Designing a minibinder against a MazG domain from Enhygromyxa salina

The binder covered a helical surface of the target, a protein from Enhygromyxa salina containing a putative MazG NTP pyrophosphohydrolase catalytic core. This surface had a largely hydrophobic centre bordered by charged side chains, mostly lysines. All structures and binding outcomes here were computed, and none was measured in an experiment.

Target sequence: MKEAMNMEEQHKLTELELNSIAYHDGLDRGKLEGKLEGKLEGLAEILFTILELRELPIDAATEARIRACNNPDLLKRWAARATQASETASIFD

Starting binder, 91 residues: NSDSKEKVEKARQILIDILEAIKNDKSGSLATLIQTALQVIDILDEDDDEDDEEEDKFFNKIIAILRVLAEIPNGKLTDEAIDELIKILEQ

Backbone model:
Amino acid sequence: MKEAMNMEEQHKLTELELNSIAYHDGLDRGKLEGKLEGKLEGLAEILFTILELRELPIDAATEARIRACNNPDLLKRWAARATQASETASIFD
Amino acid sequence: NSDSKEKVEKARQILIDILEAIKNDKSGSLATLIQTALQVIDILDEDDDEDDEEEDKFFNKIIAILRVLAEIPNGKLTDEAIDELIKILEQ
């Protein structure tokens, strides 16, 4: 532990700690929303990549449907179907 | 948390094992690798009410692996591609 700080420095740290608490509370809320959004985006990317690897066409409606999906389990289901689908549209059945 | 680290390590080893099997025996396929990656994602998502940065980082590695696969012409897994995928998993 480094040297003890004087009272003025301790006062600044208390202000920084209070600001840090408010900052981290906002980050925790944003992190939860960002984590779900990031997971959805990652699963959609996985699905797009599988369709591309299998040379299945992705029209604009299909892309929009995948990107609008807010259910990670559904995206995982579609991705699993995409590994064996004969047609892009059949992943949604 | 030790449970999350165990899940990530198990997931990592499953993917490395299938990659090494493909490299050494040519017994796996791209579809098998992708289906294994989806199973690993389900392992990471099991019974988890908490955010876990170890699991999130590993999920991002799975995305990176799939992006490397998308760059491979005609989907052929060469030994060099497999070595790169293992390198990503080991980071």

The binder's second helix laid Leu30, Ile34 and Leu38 against target Ile50, Leu53, Ala79, Ala80 and Thr83. Its third helix set Phe59, Ile63 and Leu66 around target Ile46, and an acidic loop joined the two helices. Each step mutated the incumbent, the best binder so far, and was compared with it.

1. Asp52→Phe, Ile63→Asn and Leu66→Arg ranked far lower, and the model could not place the variant with confidence. On the binder's third helix, Ile63 had touched target Gly42 and Ile46, and Leu66 target Ile46 and Thr49. Polar replacements probably suited that hydrophobic patch poorly, although the loop mutation, which removed an acid near target Lys35, may have contributed.

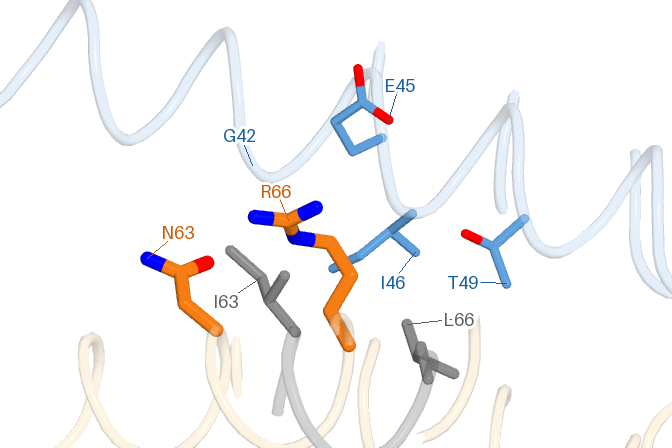
Leu66→Arg and Ile63→Asn near target Gly42, Glu45, Ile46 and Thr49, with old side chains gray, new ones orange and target residues blue. The close-ups each come from a single predicted structure, whose polar contacts are dashed; only those that persist from model to model count as bonds in the text.

2. Ile34→Thr, Leu38→Ala and Arg67→Gln greatly underperformed in silico, leaving no reliable pose. Binder Ile34 had rested on target Ile50, Leu53 and Thr83, and Leu38 on target Ala79 and Ala80. Smaller side chains presumably filled this space less well, while neutral glutamine could not keep the salt bridge from binder position 67 to target Glu45.

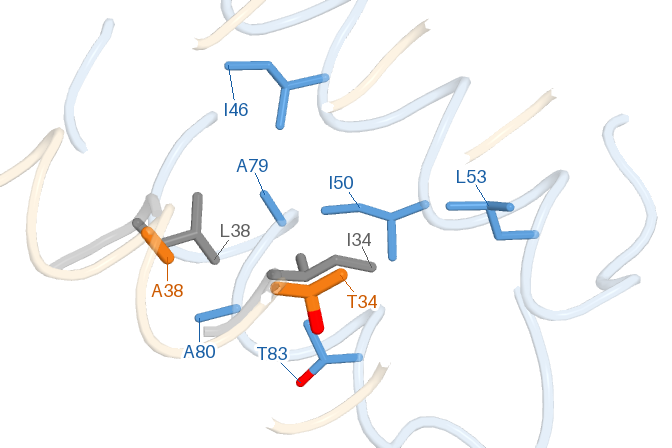
Leu38→Ala and Ile34→Thr, overlaid on the earlier pose, near target Ile50, Leu53, Ala79 and Ala80.

3. With Ile34→Lys, Glu50→Arg and Glu53→Arg, the binder was far less likely to bind, by the model. No dependable complex emerged. Lysine brought charge to a hydrophobic contact, and the arginines replaced acids that had grazed target Lys35 and paired with target Lys31, respectively. Either burying a charge or repelling those lysines could explain the result.

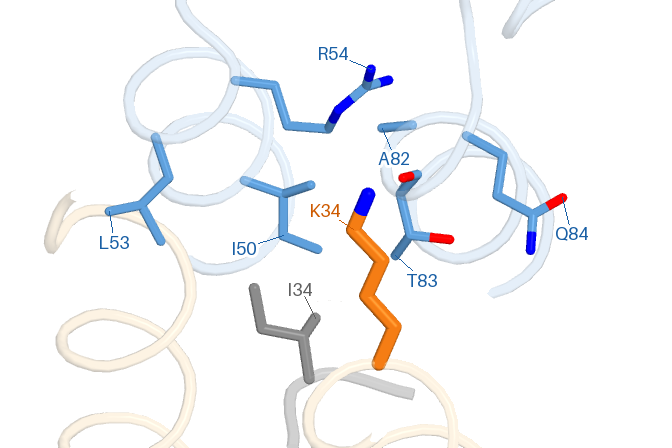
Ile34→Lys, overlaid on the earlier pose, near target Ile50, Leu53 and Thr83.

4. Gln35→Arg, Leu38→Asn and Asp45→Asn ranked far lower, with the binder's position uncertain. Binder Gln35 had hydrogen-bonded to target Thr83, Leu38 had covered the two target alanines, and the loop's Asp45 had bridged target Lys39 and Lys76. Hydrophobic packing and charge pairing were disturbed together, so their effects could not be separated.

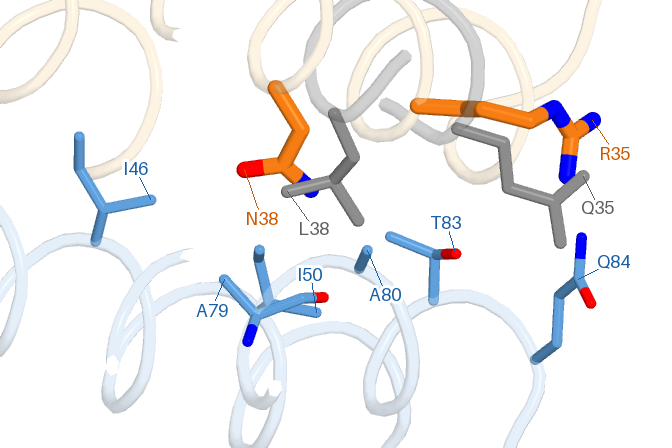
Leu38→Asn and Gln35→Arg near target Ala79, Ala80, Thr83 and Gln84.

5. Ala31→Gln, Leu38→Met and Arg67→Lys ranked far higher and became the incumbent. On the binder's second helix, Gln31 hydrogen-bonded to the backbone of target Thr83, where alanine had made no steady contact. Flexible Met38 kept target Ala79 and Ala80 and also reached Ile50, while Lys67 preserved the bridge to target Glu45. As the pose shifted, binder Leu69 met target Leu53 and binder Gln35 lost its hydrogen bond. The added reach plausibly helped, but no mutation was tested alone.

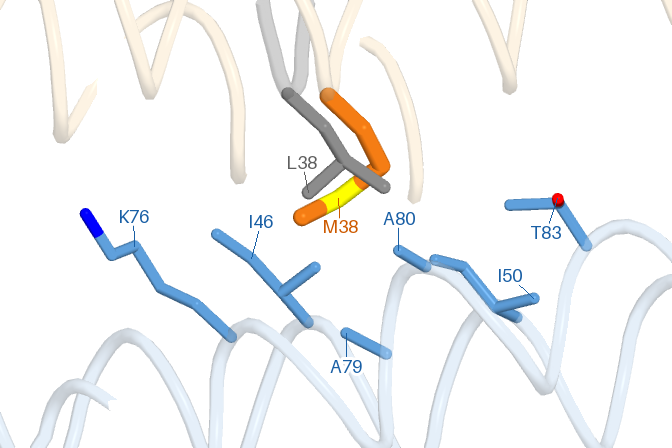
Leu38→Met near target Ile50, Ala79 and Ala80.

6. Asp48→Pro, Asp51→Phe and Ile63→Leu outperformed the incumbent in silico and were carried forward. In the binder's loop, position 48 still had no steady contact, but Phe51 lay against target Lys39, whereas the aspartate had only brushed Lys35. An aromatic ring can pack along a lysine's hydrocarbon stem, which may have helped. Binder Leu63 kept target Ile46 and exchanged Gly42 for Glu45. In the shifted pose, binder Ile41 reached target Ile46 and binder Leu66 reached target Leu53, though binder Asp56 lost its bridge to target Lys35.

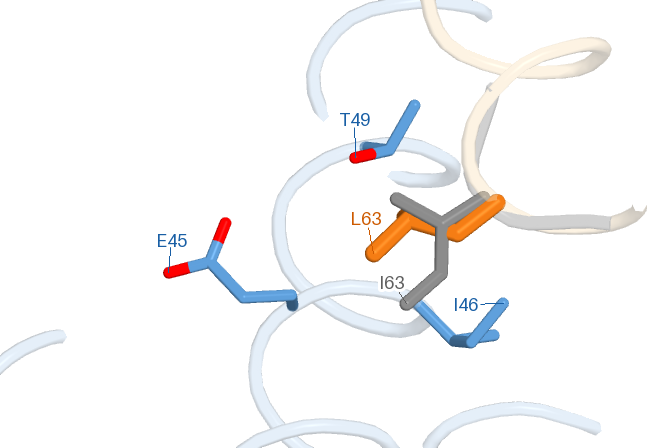
Ile63→Leu near target Glu45, Ile46 and Thr49, with the old binder overlaid on the new pose.

7. Glu46→Pro ranked far lower, and no trustworthy pose was found. This loop residue had made no steady target contact, so contacts did not explain the loss. Proline may have restricted the backbone beside binder Asp45.

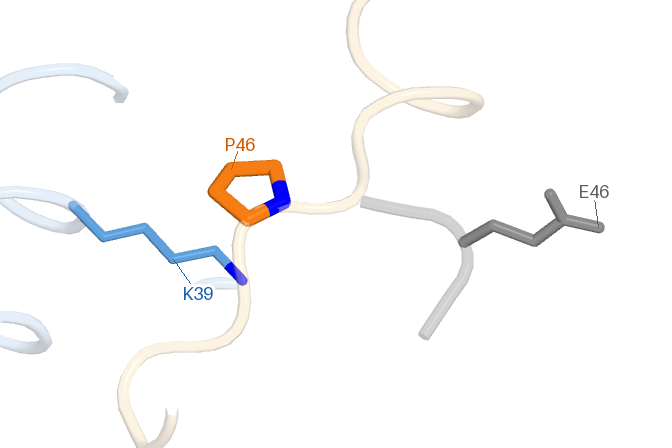
Glu46→Pro, overlaid on the earlier pose, near target Lys39.

8. Met38→Leu, Lys67→Glu and Ala70→Thr made binding far less likely, by the model, which settled on no clear arrangement. Leucine at binder position 38 had been tolerated in the starting design, so suspicion also fell on the third helix. There, Glu67 put an acid where lysine had paired with target Glu45, and threonine added bulk and polarity where Ala70 had touched target Leu53.

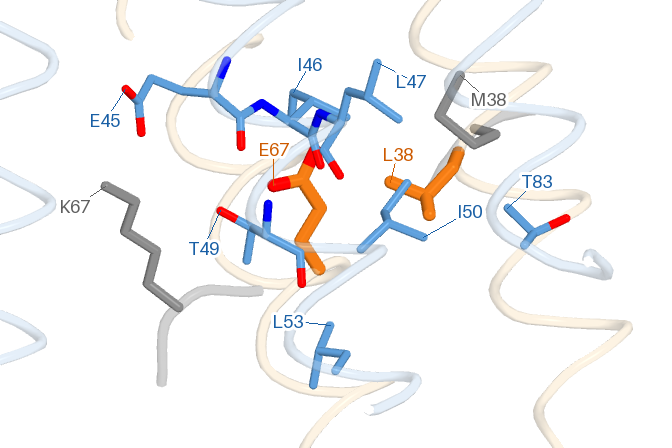
Met38→Leu and Lys67→Glu, overlaid on the earlier pose, near target Glu45, Ile50 and Thr83.

9. Leu44→Ile ranked higher and became the incumbent. Neither side chain, at the end of the binder's second helix, touched the target steadily. Elsewhere, binder Glu50 gained a salt bridge to target Lys35, and binder Lys67 resumed packing against target Glu45. The benefit was presumably indirect, perhaps through the way the helix led into the loop.

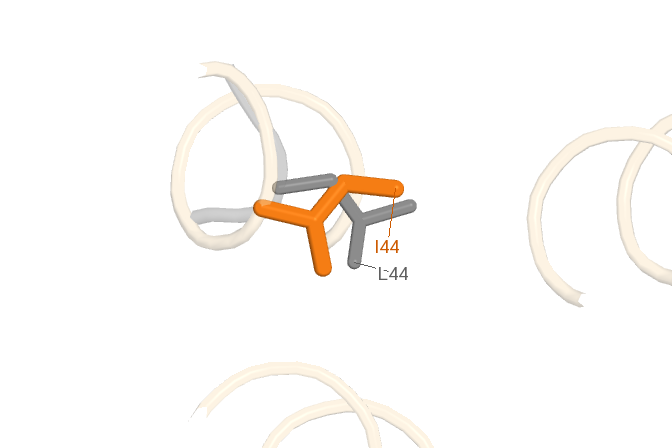
Leu44→Ile, with the old binder overlaid on the new pose and no target residue close enough to draw.

10. Leu63→Phe underperformed by a wide margin in silico. The ring kept target Ile46 and touched Gly42 instead of Glu45, and the binder shifted. Some new packing appeared, but binder Gln31 lost its hydrogen bond, and the bridges from binder Asp42 to target Lys76 and binder Asp45 to target Lys39 broke. Phenylalanine was probably too bulky for a site that had accepted isoleucine and leucine.

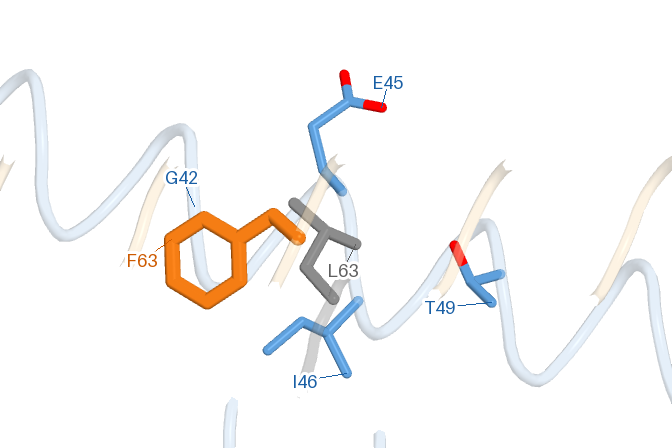
Leu63→Phe near target Gly42, Glu45 and Ile46.

11. Asp45→Gln, Asp49→Asn and Glu71→Ala ranked far lower and could not be placed reliably. Binder Asp49 had only skimmed the target, and Glu71 had no steady contact. The likeliest cost was neutralizing binder Asp45, which had paired with target Lys39 and Lys76 despite lying close to the like charge of target Asp73.

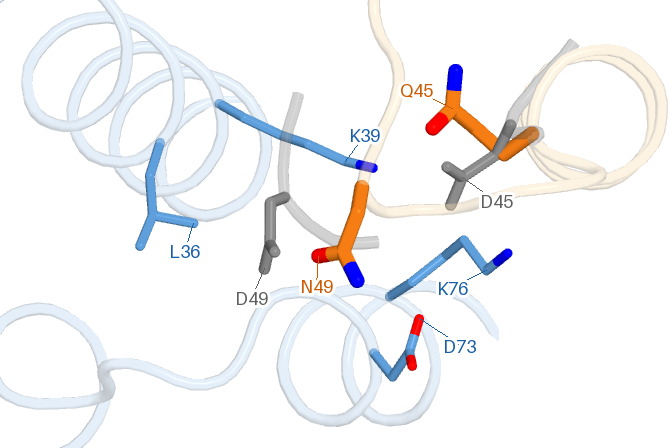
Asp45→Gln and Asp49→Asn, overlaid on the earlier pose, near target Lys39, Asp73 and Lys76.

12. After Lys5→Tyr, Glu50→Met and Phe51→Ala, the model judged binding far less likely. Position 5, on the binder's first helix, stayed clear of the target. In the loop, Met50 lost the bridge to target Lys35, Ala51 lost the packing on target Lys39, and Asp47 lost a backbone hydrogen bond to that lysine. A new bridge from binder Asp52 to target Lys35 apparently did not compensate.

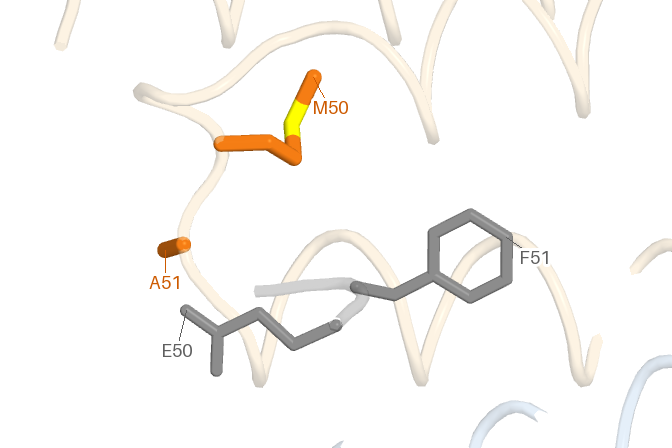
Glu50→Met and Phe51→Ala, with the old binder overlaid on the new pose and no target residue close enough to draw.

13. Asp49→Asn, Glu50→Arg and Phe51→Leu also ranked far lower. In the binder's loop, Asn49 remained peripheral, Arg50 made no steady contact, and Leu51 lay on target Leu32 and Lys35 instead of Lys39. Binder Asp47 again lost its hydrogen bond. A less acidic loop without its ring seemed a poorer match for the target's lysines.

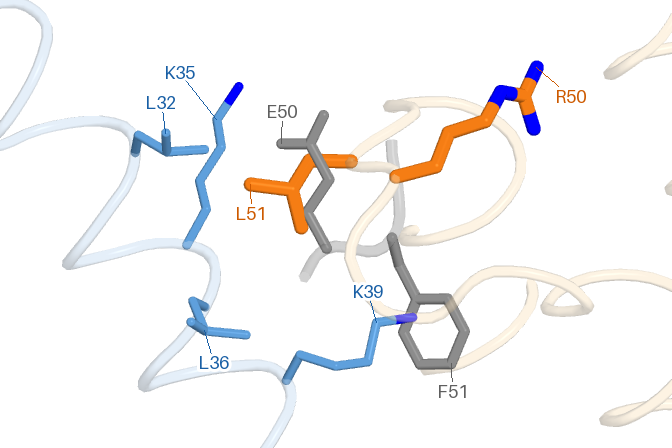
Phe51→Leu and Glu50→Arg near target Leu32, Lys35 and Lys39.

14. Ile41→Val greatly underperformed in silico, with no convincing pose. Binder Ile41 had reached from the second helix to target Ile46. Valine is similarly hydrophobic but one carbon smaller, suggesting that this contact depended on side-chain reach.

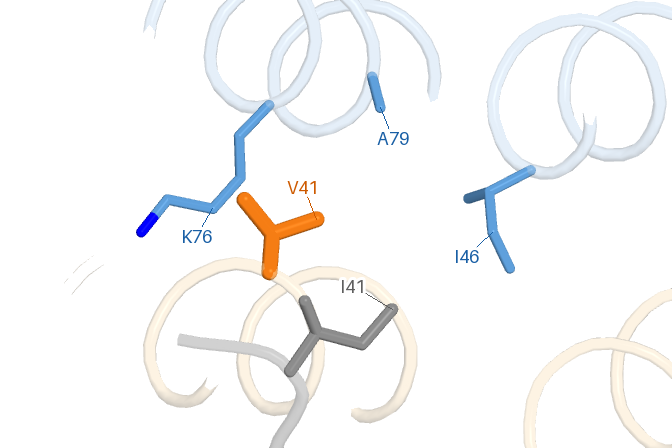
Ile41→Val, overlaid on the earlier pose, near target Ile46, Lys76 and Ala79.

15. Lys5→Arg, Leu30→Pro and Asp42→Pro ranked far lower and yielded no credible complex. Binder Lys5 had made no steady contact, but Leu30 had touched target Leu53 and Asp42 had paired with target Lys76. Besides replacing those side chains, the prolines probably disrupted the second helix, since proline cannot donate a backbone hydrogen bond.

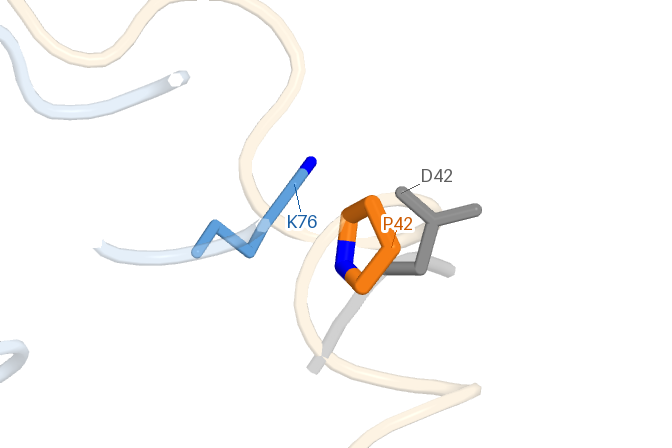
Asp42→Pro, overlaid on the earlier pose, near target Lys76.

16. Asp45→Glu was far less likely to bind, by the model. The longer acid kept its bridges to target Lys39 and Lys76, remained near target Asp73 and added packing on Lys76, while binder Glu50 stopped packing on target Lys35. These small changes did not explain so large a drop.

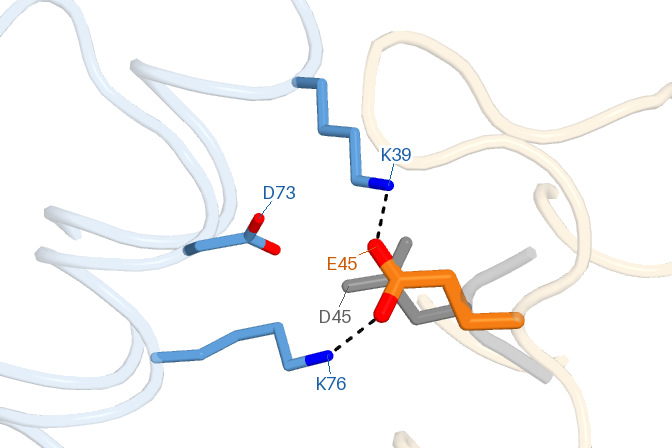
Asp45→Glu near target Lys39, Asp73 and Lys76.

The best design was the incumbent from step 9, which ranked far higher than the start and had a confidently predicted interface. It carried Ala31→Gln, Leu38→Met, Leu44→Ile, Asp48→Pro, Asp51→Phe, Ile63→Leu and Arg67→Lys.

Final binder: NSDSKEKVEKARQILIDILEAIKNDKSGSLQTLIQTAMQVIDIIDEDPDEFDEEEDKFFNKILAILKVLAEIPNGKLTDEAIDELIKILEQ

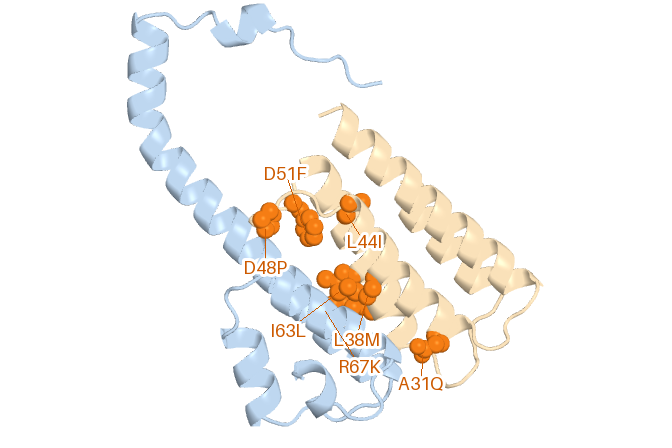
The whole final complex, with the target pale blue, the binder pale orange and side chains that differ from the start as orange spheres.

The predictions favored well-fitted hydrophobic side chains over target Ile46, Ile50, Leu53, Ala79 and Ala80. Binder Leu30, Ile34, Met38 and Ile41 supplied these from the second helix, and Phe59, Leu63, Leu66, Leu69 and Ala70 from the third. Single mutations showed that size mattered in the model, which preferred isoleucine to valine at binder position 41 and leucine to phenylalanine at 63.

Around that centre, the predictions favored binder acids at 42, 45 and 50 facing target Lys76, Lys39 and Lys35, with aspartate specifically at 45. The best design also had a positive side chain at 67 for target Glu45, a ring at 51 against target Lys39, and glutamine at 31 for the backbone of target Thr83, although these were only tested in combinations. Away from the contacts, isoleucine was preferred to leucine at binder position 44. The predictions argued against polar or charged residues in the hydrophobic centre, removing or reversing the paired charges, and proline within the second helix or at binder position 46.